# Fitting an antibody to a helical PRD surface

The site on this PRD domain-containing protein from Tepidanaerobacter syntrophicus poses a problem of mixed chemistry. Its helices expose hydrophobic side chains among histidines and charged groups, so an antibody has to cover nonpolar surface without stranding the polar atoms beside it.

Target sequence: MDYMSVVQKEMQLNTEEISELKSFMERLISESQKEGIHFSESRKIAVAAHYISLIRRLKAGEYLPEMDLSAVKSQLDGKIMDIALKSAEPIFSKYNLDVDEREVILIATHIGAAKEEQNKSEINSLEEGKL

Starting antibody Fv: VH: QVQLVQSGAEVKKPGSSVKVSCKASGYALFDFDINWVRQAPGQGLEWIGQIDFFISKTNYNAKFQGRVTITVDKSTTTAYMELSSLRSEDTAVYFCAGSPSFAYSDVLDYWGQGTTVTVSS VL: DIQMTQSPSSLSASVGDRVTITCKASQDINDYLAWYQQKPGKAPKFLIYYLRKFKWGVPDRFSGSGSGTDFTLTISSLQPEDFATYFCQQDYDDPPTFGQGTKLEIK

All structures here are computed, and every effect on binding is a prediction drawn from them. HC and LC mark the antibody's heavy and light chains, each numbered sequentially, and residues without a chain label belong to the target.

## The Glu116 helix and the histidine pair

The first candidate has threonine in place of LC Tyr32, which hydrogen-bonds to Glu116 and rests against Lys120. It comes out behind the starting design in the prediction. No reliable binding arrangement emerges, plausibly because threonine is too short to do either job.

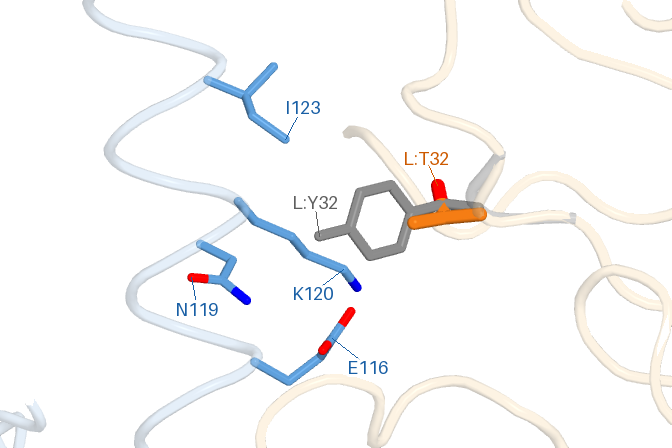
Threonine (orange) in place of LC Tyr32 (gray), overlaid on the earlier pose, with target Glu116 and Lys120 in blue. Dashes in these pictures mark polar contacts in a single prediction; some don't hold up in repeat predictions, and the text doesn't count them.

The next pairs asparagine in place of HC Asp31 with isoleucine in place of HC Tyr104. The aspartate hydrogen-bonds to His50 and His110, while the tyrosine lies against Gln75, Leu76 and Gly112. The prediction puts this pair behind. Its placement is uncertain, and either the lost charge or the lost ring could be responsible.

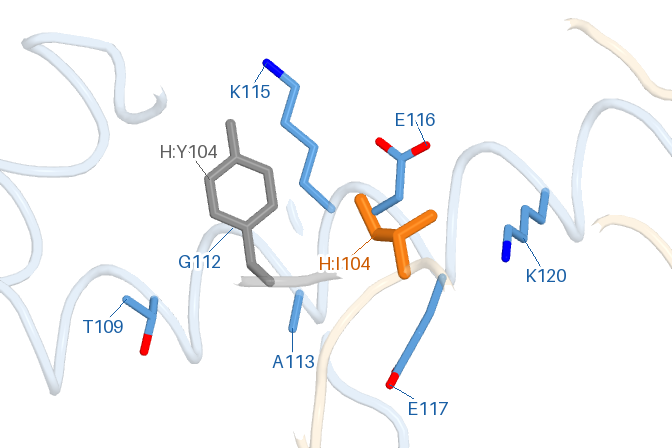
Isoleucine in place of HC Tyr104, overlaid on the earlier pose near Thr109, Gly112 and Glu116.

Another candidate tries glutamate in place of HC Asp31, the partner of those histidines. It comes out ahead in the prediction and becomes the best design so far. HC Glu31 gives up the His110 bond but both hydrogen-bonds to His50 and leans against it. The extra methylene probably lets the same charge sit more comfortably there.

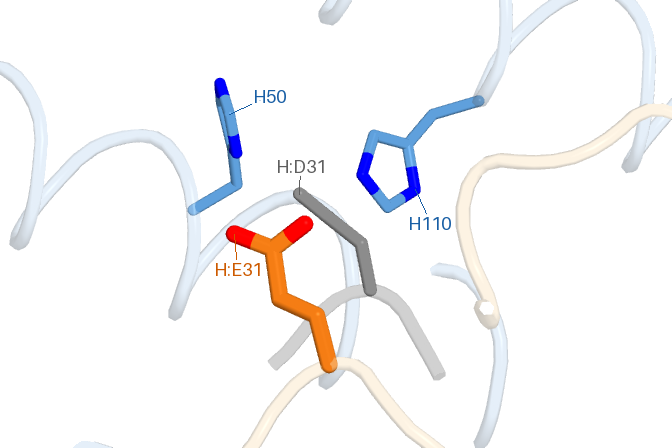
Glutamate in place of HC Asp31, beside His50 and His110.

Next door, serine goes in place of HC Phe30, whose ring covers Ala49 and Ser53. This falls behind the best design so far in the prediction. The complex cannot be placed with confidence, which suggests that this stretch of helix needs more cover than serine offers.

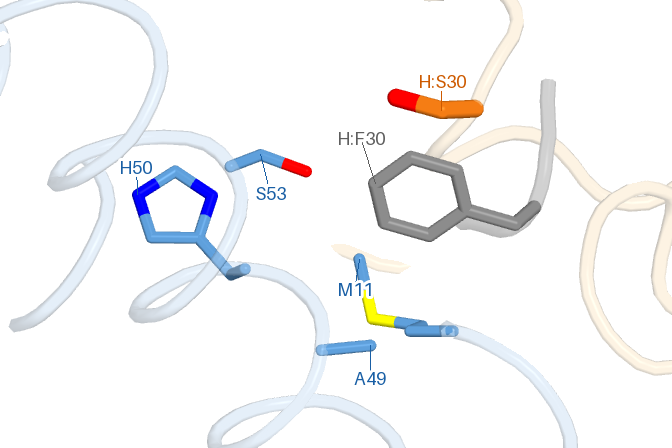
Serine in place of HC Phe30, near Ala49 and Ser53.

## Around HC CDR3 and LC CDR2

HC Phe102 contacts Leu106 and His110, and its backbone hydrogen-bonds to Thr109. With methionine in place of HC Phe102, the candidate comes out level in the prediction and is not kept. Methionine only grazes Arg43 and Ala113, so the contacts do not explain the tie.

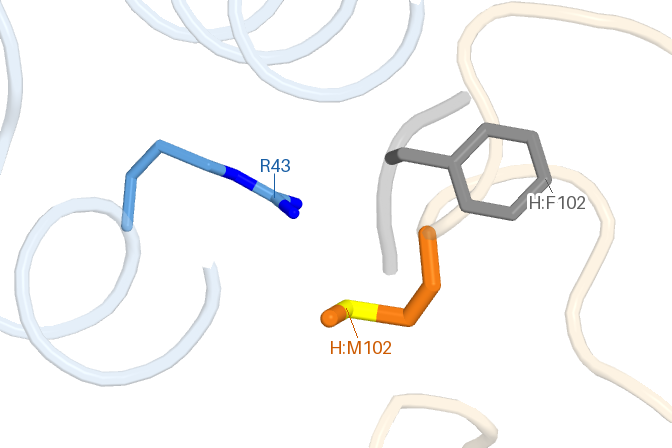
Methionine in place of HC Phe102 near Arg43, with the earlier binder overlaid on the new pose.

Isoleucine in place of LC Lys53 alters a residue that just brushes Gln75. The prediction is essentially unchanged, and lysine stays. Isoleucine sits more closely against Gln75, but that contact apparently adds little.

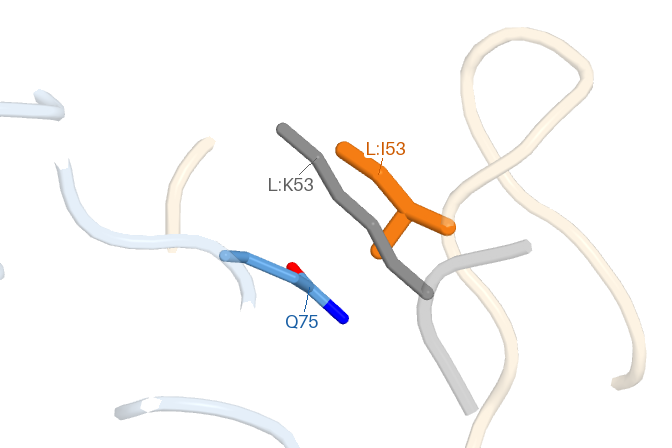
Isoleucine in place of LC Lys53, next to Gln75.

A broader candidate has histidine in place of HC Phe102, arginine in place of LC Tyr32, glycine in place of LC Tyr50 and valine in place of LC Tyr92. The old rings meet, respectively, Leu106 and His110; Glu116 and Lys120; Glu116, faintly; and Ile123 and Glu127. It lands far behind in the prediction, with no trustworthy pose. Losing so much aromatic surface may be the cause, though no single edit can be blamed.

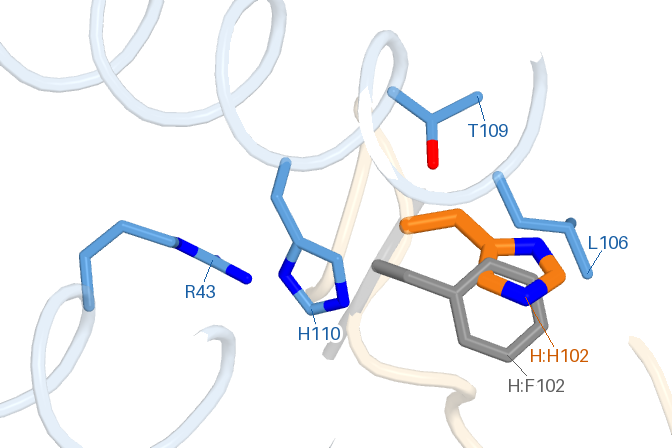
Histidine in place of HC Phe102, with Leu106, Thr109 and His110.

Aspartate in place of HC Ser101 changes a residue that hydrogen-bonds to Arg43 through its backbone. The prediction shows a tie, so serine remains. The bond survives, as expected for a main-chain interaction, but no salt bridge forms, and HC Phe30 loses touch with Ala49.

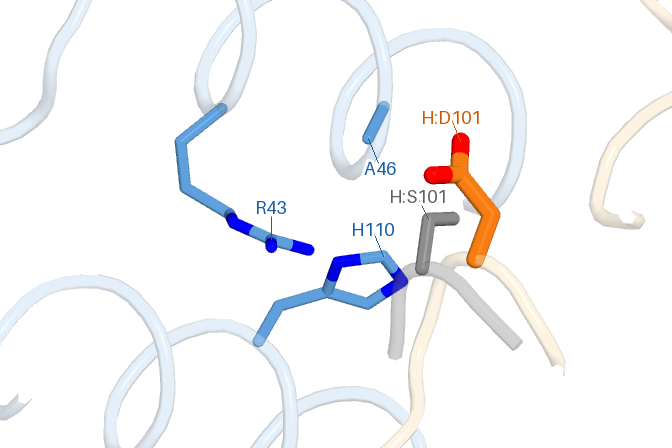
Aspartate in place of HC Ser101, near Arg43, Ala46 and His110.

## The flanks at Glu10 and Ile123

Serine in place of HC Phe30, the ring over Ala49 and Ser53, now comes with tryptophan in place of LC Asn30, which touches Ile123. Together they come out behind in the prediction, without a dependable pose. The serine edit already trails on its own, so this says little about tryptophan.

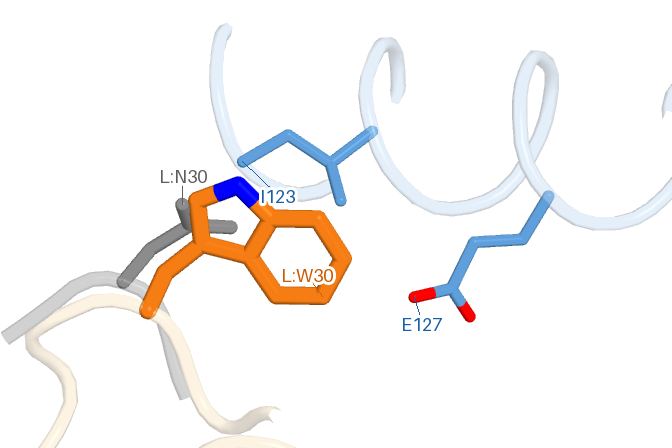
Tryptophan in place of LC Asn30, near Ile123 and Glu127.

The following candidate has leucine in place of both HC Phe54 and LC Tyr92. The phenylalanine contacts Glu10, Met11 and Ile45, while the tyrosine touches Ile123 and hydrogen-bonds to Glu127. This one comes out far ahead in the prediction, and both edits carry forward.

HC Leu54 rests on Glu10, while LC Leu92 lies against Lys120 and Ile123 and makes a backbone hydrogen bond to Asn124. Their neighbors gain contacts too, HC Ile55 with Val6 and LC Asp93 with Asn124. Smaller hydrophobic side chains may let both loops settle closer, but the credit cannot be divided.

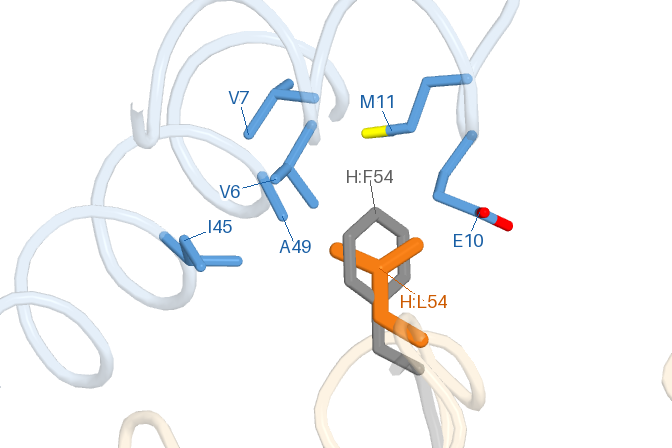
Leucine in place of HC Phe54, near Val6, Glu10, Met11 and Ile45.

## Across both chains

One candidate combines phenylalanine in place of HC Tyr104, phenylalanine in place of LC Asn30, valine in place of LC Phe54 and alanine in place of LC Asp91. In the best design so far, the tyrosine touches Gly112 and hydrogen-bonds to Glu116, the asparagine meets Ile123, and LC Phe54 skims Gln75. The aspartate holds Lys120 by a salt bridge and a backbone bond.

The set trails in the prediction. HC Phe104 contacts Gln75, Leu76, Gly112 and Ala113 but cannot hydrogen-bond to Glu116, and LC Ala91 keeps only the backbone bond. The other edited positions keep their partners, while LC Leu92 and LC Asp93 lose their hold on Asn124. The missing polar interactions are a likely cost.

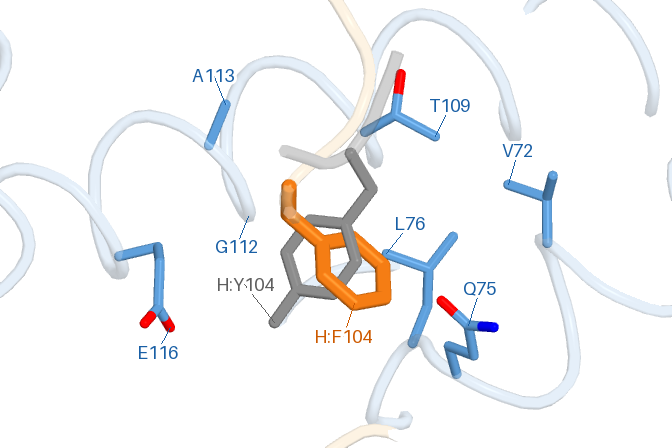
Phenylalanine in place of HC Tyr104, among Gln75, Leu76, Gly112 and Glu116.

Next come phenylalanine in place of HC Tyr27, leucine in place of LC Tyr32, methionine in place of LC Tyr49 and valine in place of LC Leu92. HC Tyr27 lies along Leu64, Pro65 and Met67, and LC Tyr49 has no consistent partner. LC Tyr32 engages Glu116 and Lys120, and LC Leu92 meets Lys120, Ile123 and Asn124. The prediction leaves this candidate far behind, with its position unresolved. Losing LC Tyr32 is one suspect, given the threonine result, but the edits are not separated.

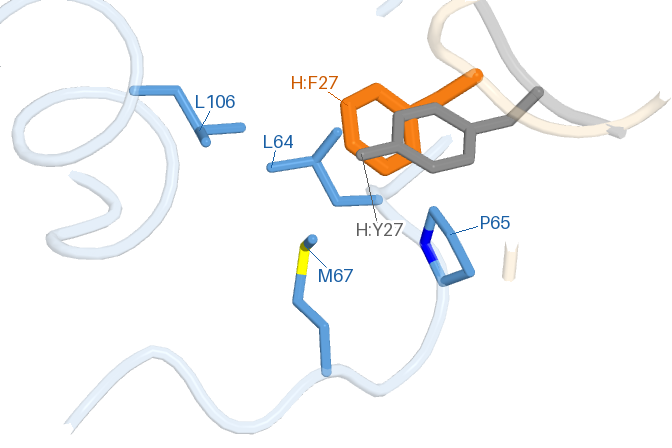
Phenylalanine in place of HC Tyr27, beside Leu64, Pro65 and Met67.

## HC CDR3 and the light-chain loops

This candidate has glutamine in place of HC Ser101, tyrosine in place of HC Phe102, arginine in place of HC Ser105 and isoleucine in place of LC Lys53. HC Ser101 has its backbone bond to Arg43, and HC Phe102 meets Leu106, Thr109 and His110. HC Ser105 has no regular contact, and the lysine now rests on Gln75. The combination comes out ahead in the prediction and becomes the best design so far.

HC Gln101 adds contact with Ala46, HC Tyr102 preserves the old interactions, and HC Arg105 forms a salt bridge with Glu116, although HC Tyr104 no longer leans on that glutamate. LC Ile53 only brushes Ala71, while LC Arg52 and LC Phe54 engage Gln75. The new charge pair is a plausible source of the gain, but it is never tested alone.

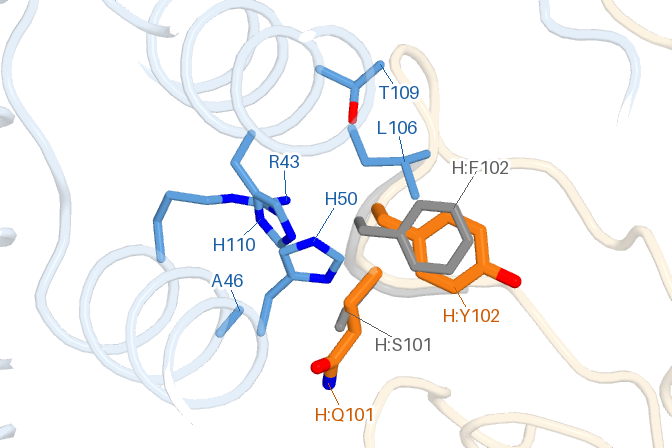
Tyrosine in place of HC Phe102 and glutamine in place of HC Ser101, with Arg43, Ala46, Leu106 and His110.

Another set puts glutamate in place of HC Gln101, tryptophan in place of HC Tyr102, serine in place of LC Asn30 and leucine in place of LC Phe54. The old residues touch, in turn, Arg43 and Ala46; Leu106, Thr109 and His110; Ile123; and Gln75. It slips behind in the prediction. The backbone bonds to Arg43 and Thr109 disappear, tryptophan retains only Leu106, serine scarcely reaches Ile123, and LC Leu54 and LC Arg52 let go of Gln75. These losses seem to outweigh gains such as a salt bridge from HC Asp106 to Lys120.

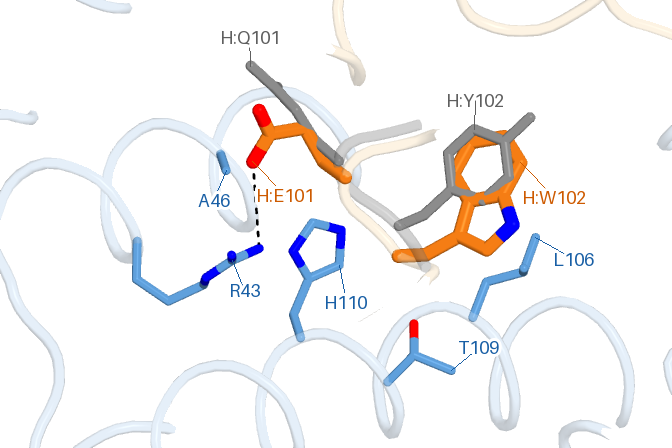
Tryptophan in place of HC Tyr102 and glutamate in place of HC Gln101, near Arg43, Leu106 and Thr109.

Histidine in place of LC Leu92 changes the residue lying against Lys120 and Ile123, with its backbone bonded to Asn124. This lone edit comes out far behind in the prediction. Histidine makes only glancing contact with Lys120, Asn124 and Glu127. LC Asn30 loses Ile123, and farther away HC Tyr27 loses its bond to Arg57 and HC Ile55 leaves Val6. Leucine and tyrosine both cover Ile123, which the more polar imidazole apparently cannot.

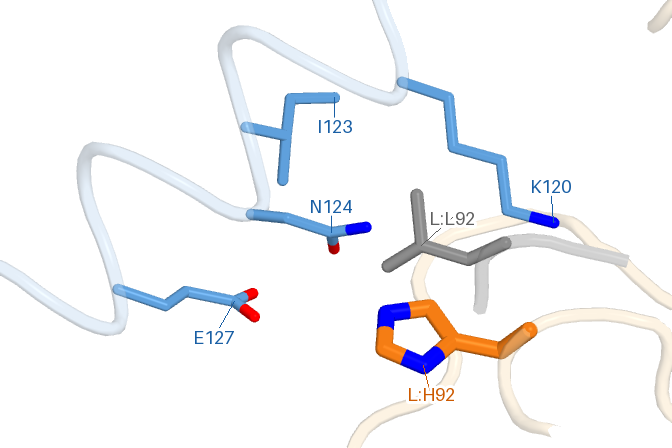
Histidine in place of LC Leu92, with Lys120, Ile123, Asn124 and Glu127.

## What this target wants

The best design overall carries HC Glu31, HC Leu54, HC Gln101, HC Tyr102, HC Arg105, LC Ile53 and LC Leu92. It comes out far ahead of the start in the prediction, with a confidently modeled interface.

Final sequence: VH: QVQLVQSGAEVKKPGSSVKVSCKASGYALFEFDINWVRQAPGQGLEWIGQIDFLISKTNYNAKFQGRVTITVDKSTTTAYMELSSLRSEDTAVYFCAGSPQYAYRDVLDYWGQGTTVTVSS VL: DIQMTQSPSSLSASVGDRVTITCKASQDINDYLAWYQQKPGKAPKFLIYYLRIFKWGVPDRFSGSGSGTDFTLTISSLQPEDFATYFCQQDLDDPPTFGQGTKLEIK

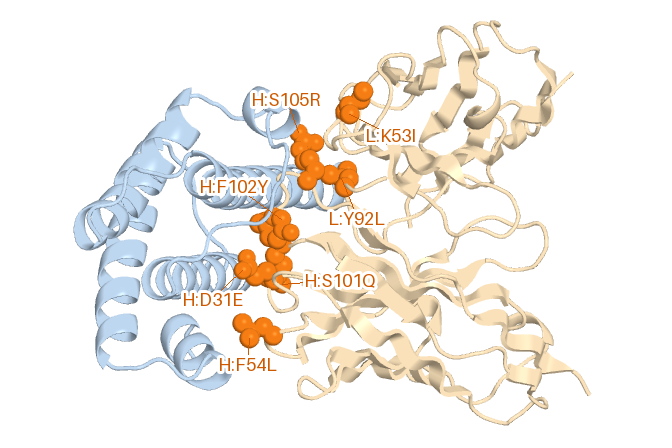
The final complex, with the target in pale blue, the binder in pale orange and the changed side chains as orange spheres.

The predictions favor leucine at LC 92 over Ile123, tyrosine at LC 32 between Glu116 and Lys120, glutamate at HC 31 against His50, and a bulky residue such as phenylalanine at HC 30. With evidence only from combined edits, they also favor leucine at HC 54 near Glu10 and Met11, arginine at HC 105 opposite Glu116, aspartate at LC 91 opposite Lys120, and tyrosine at HC 104. HC 101 and HC 102 accept some variety, with glutamine and tyrosine preserving the backbone bonds to Arg43 and Thr109.

The predictions argue against small polar residues at HC 30 or LC 32, histidine at LC 92, and trading the polar partners of Glu116 and Lys120 for nonpolar surface.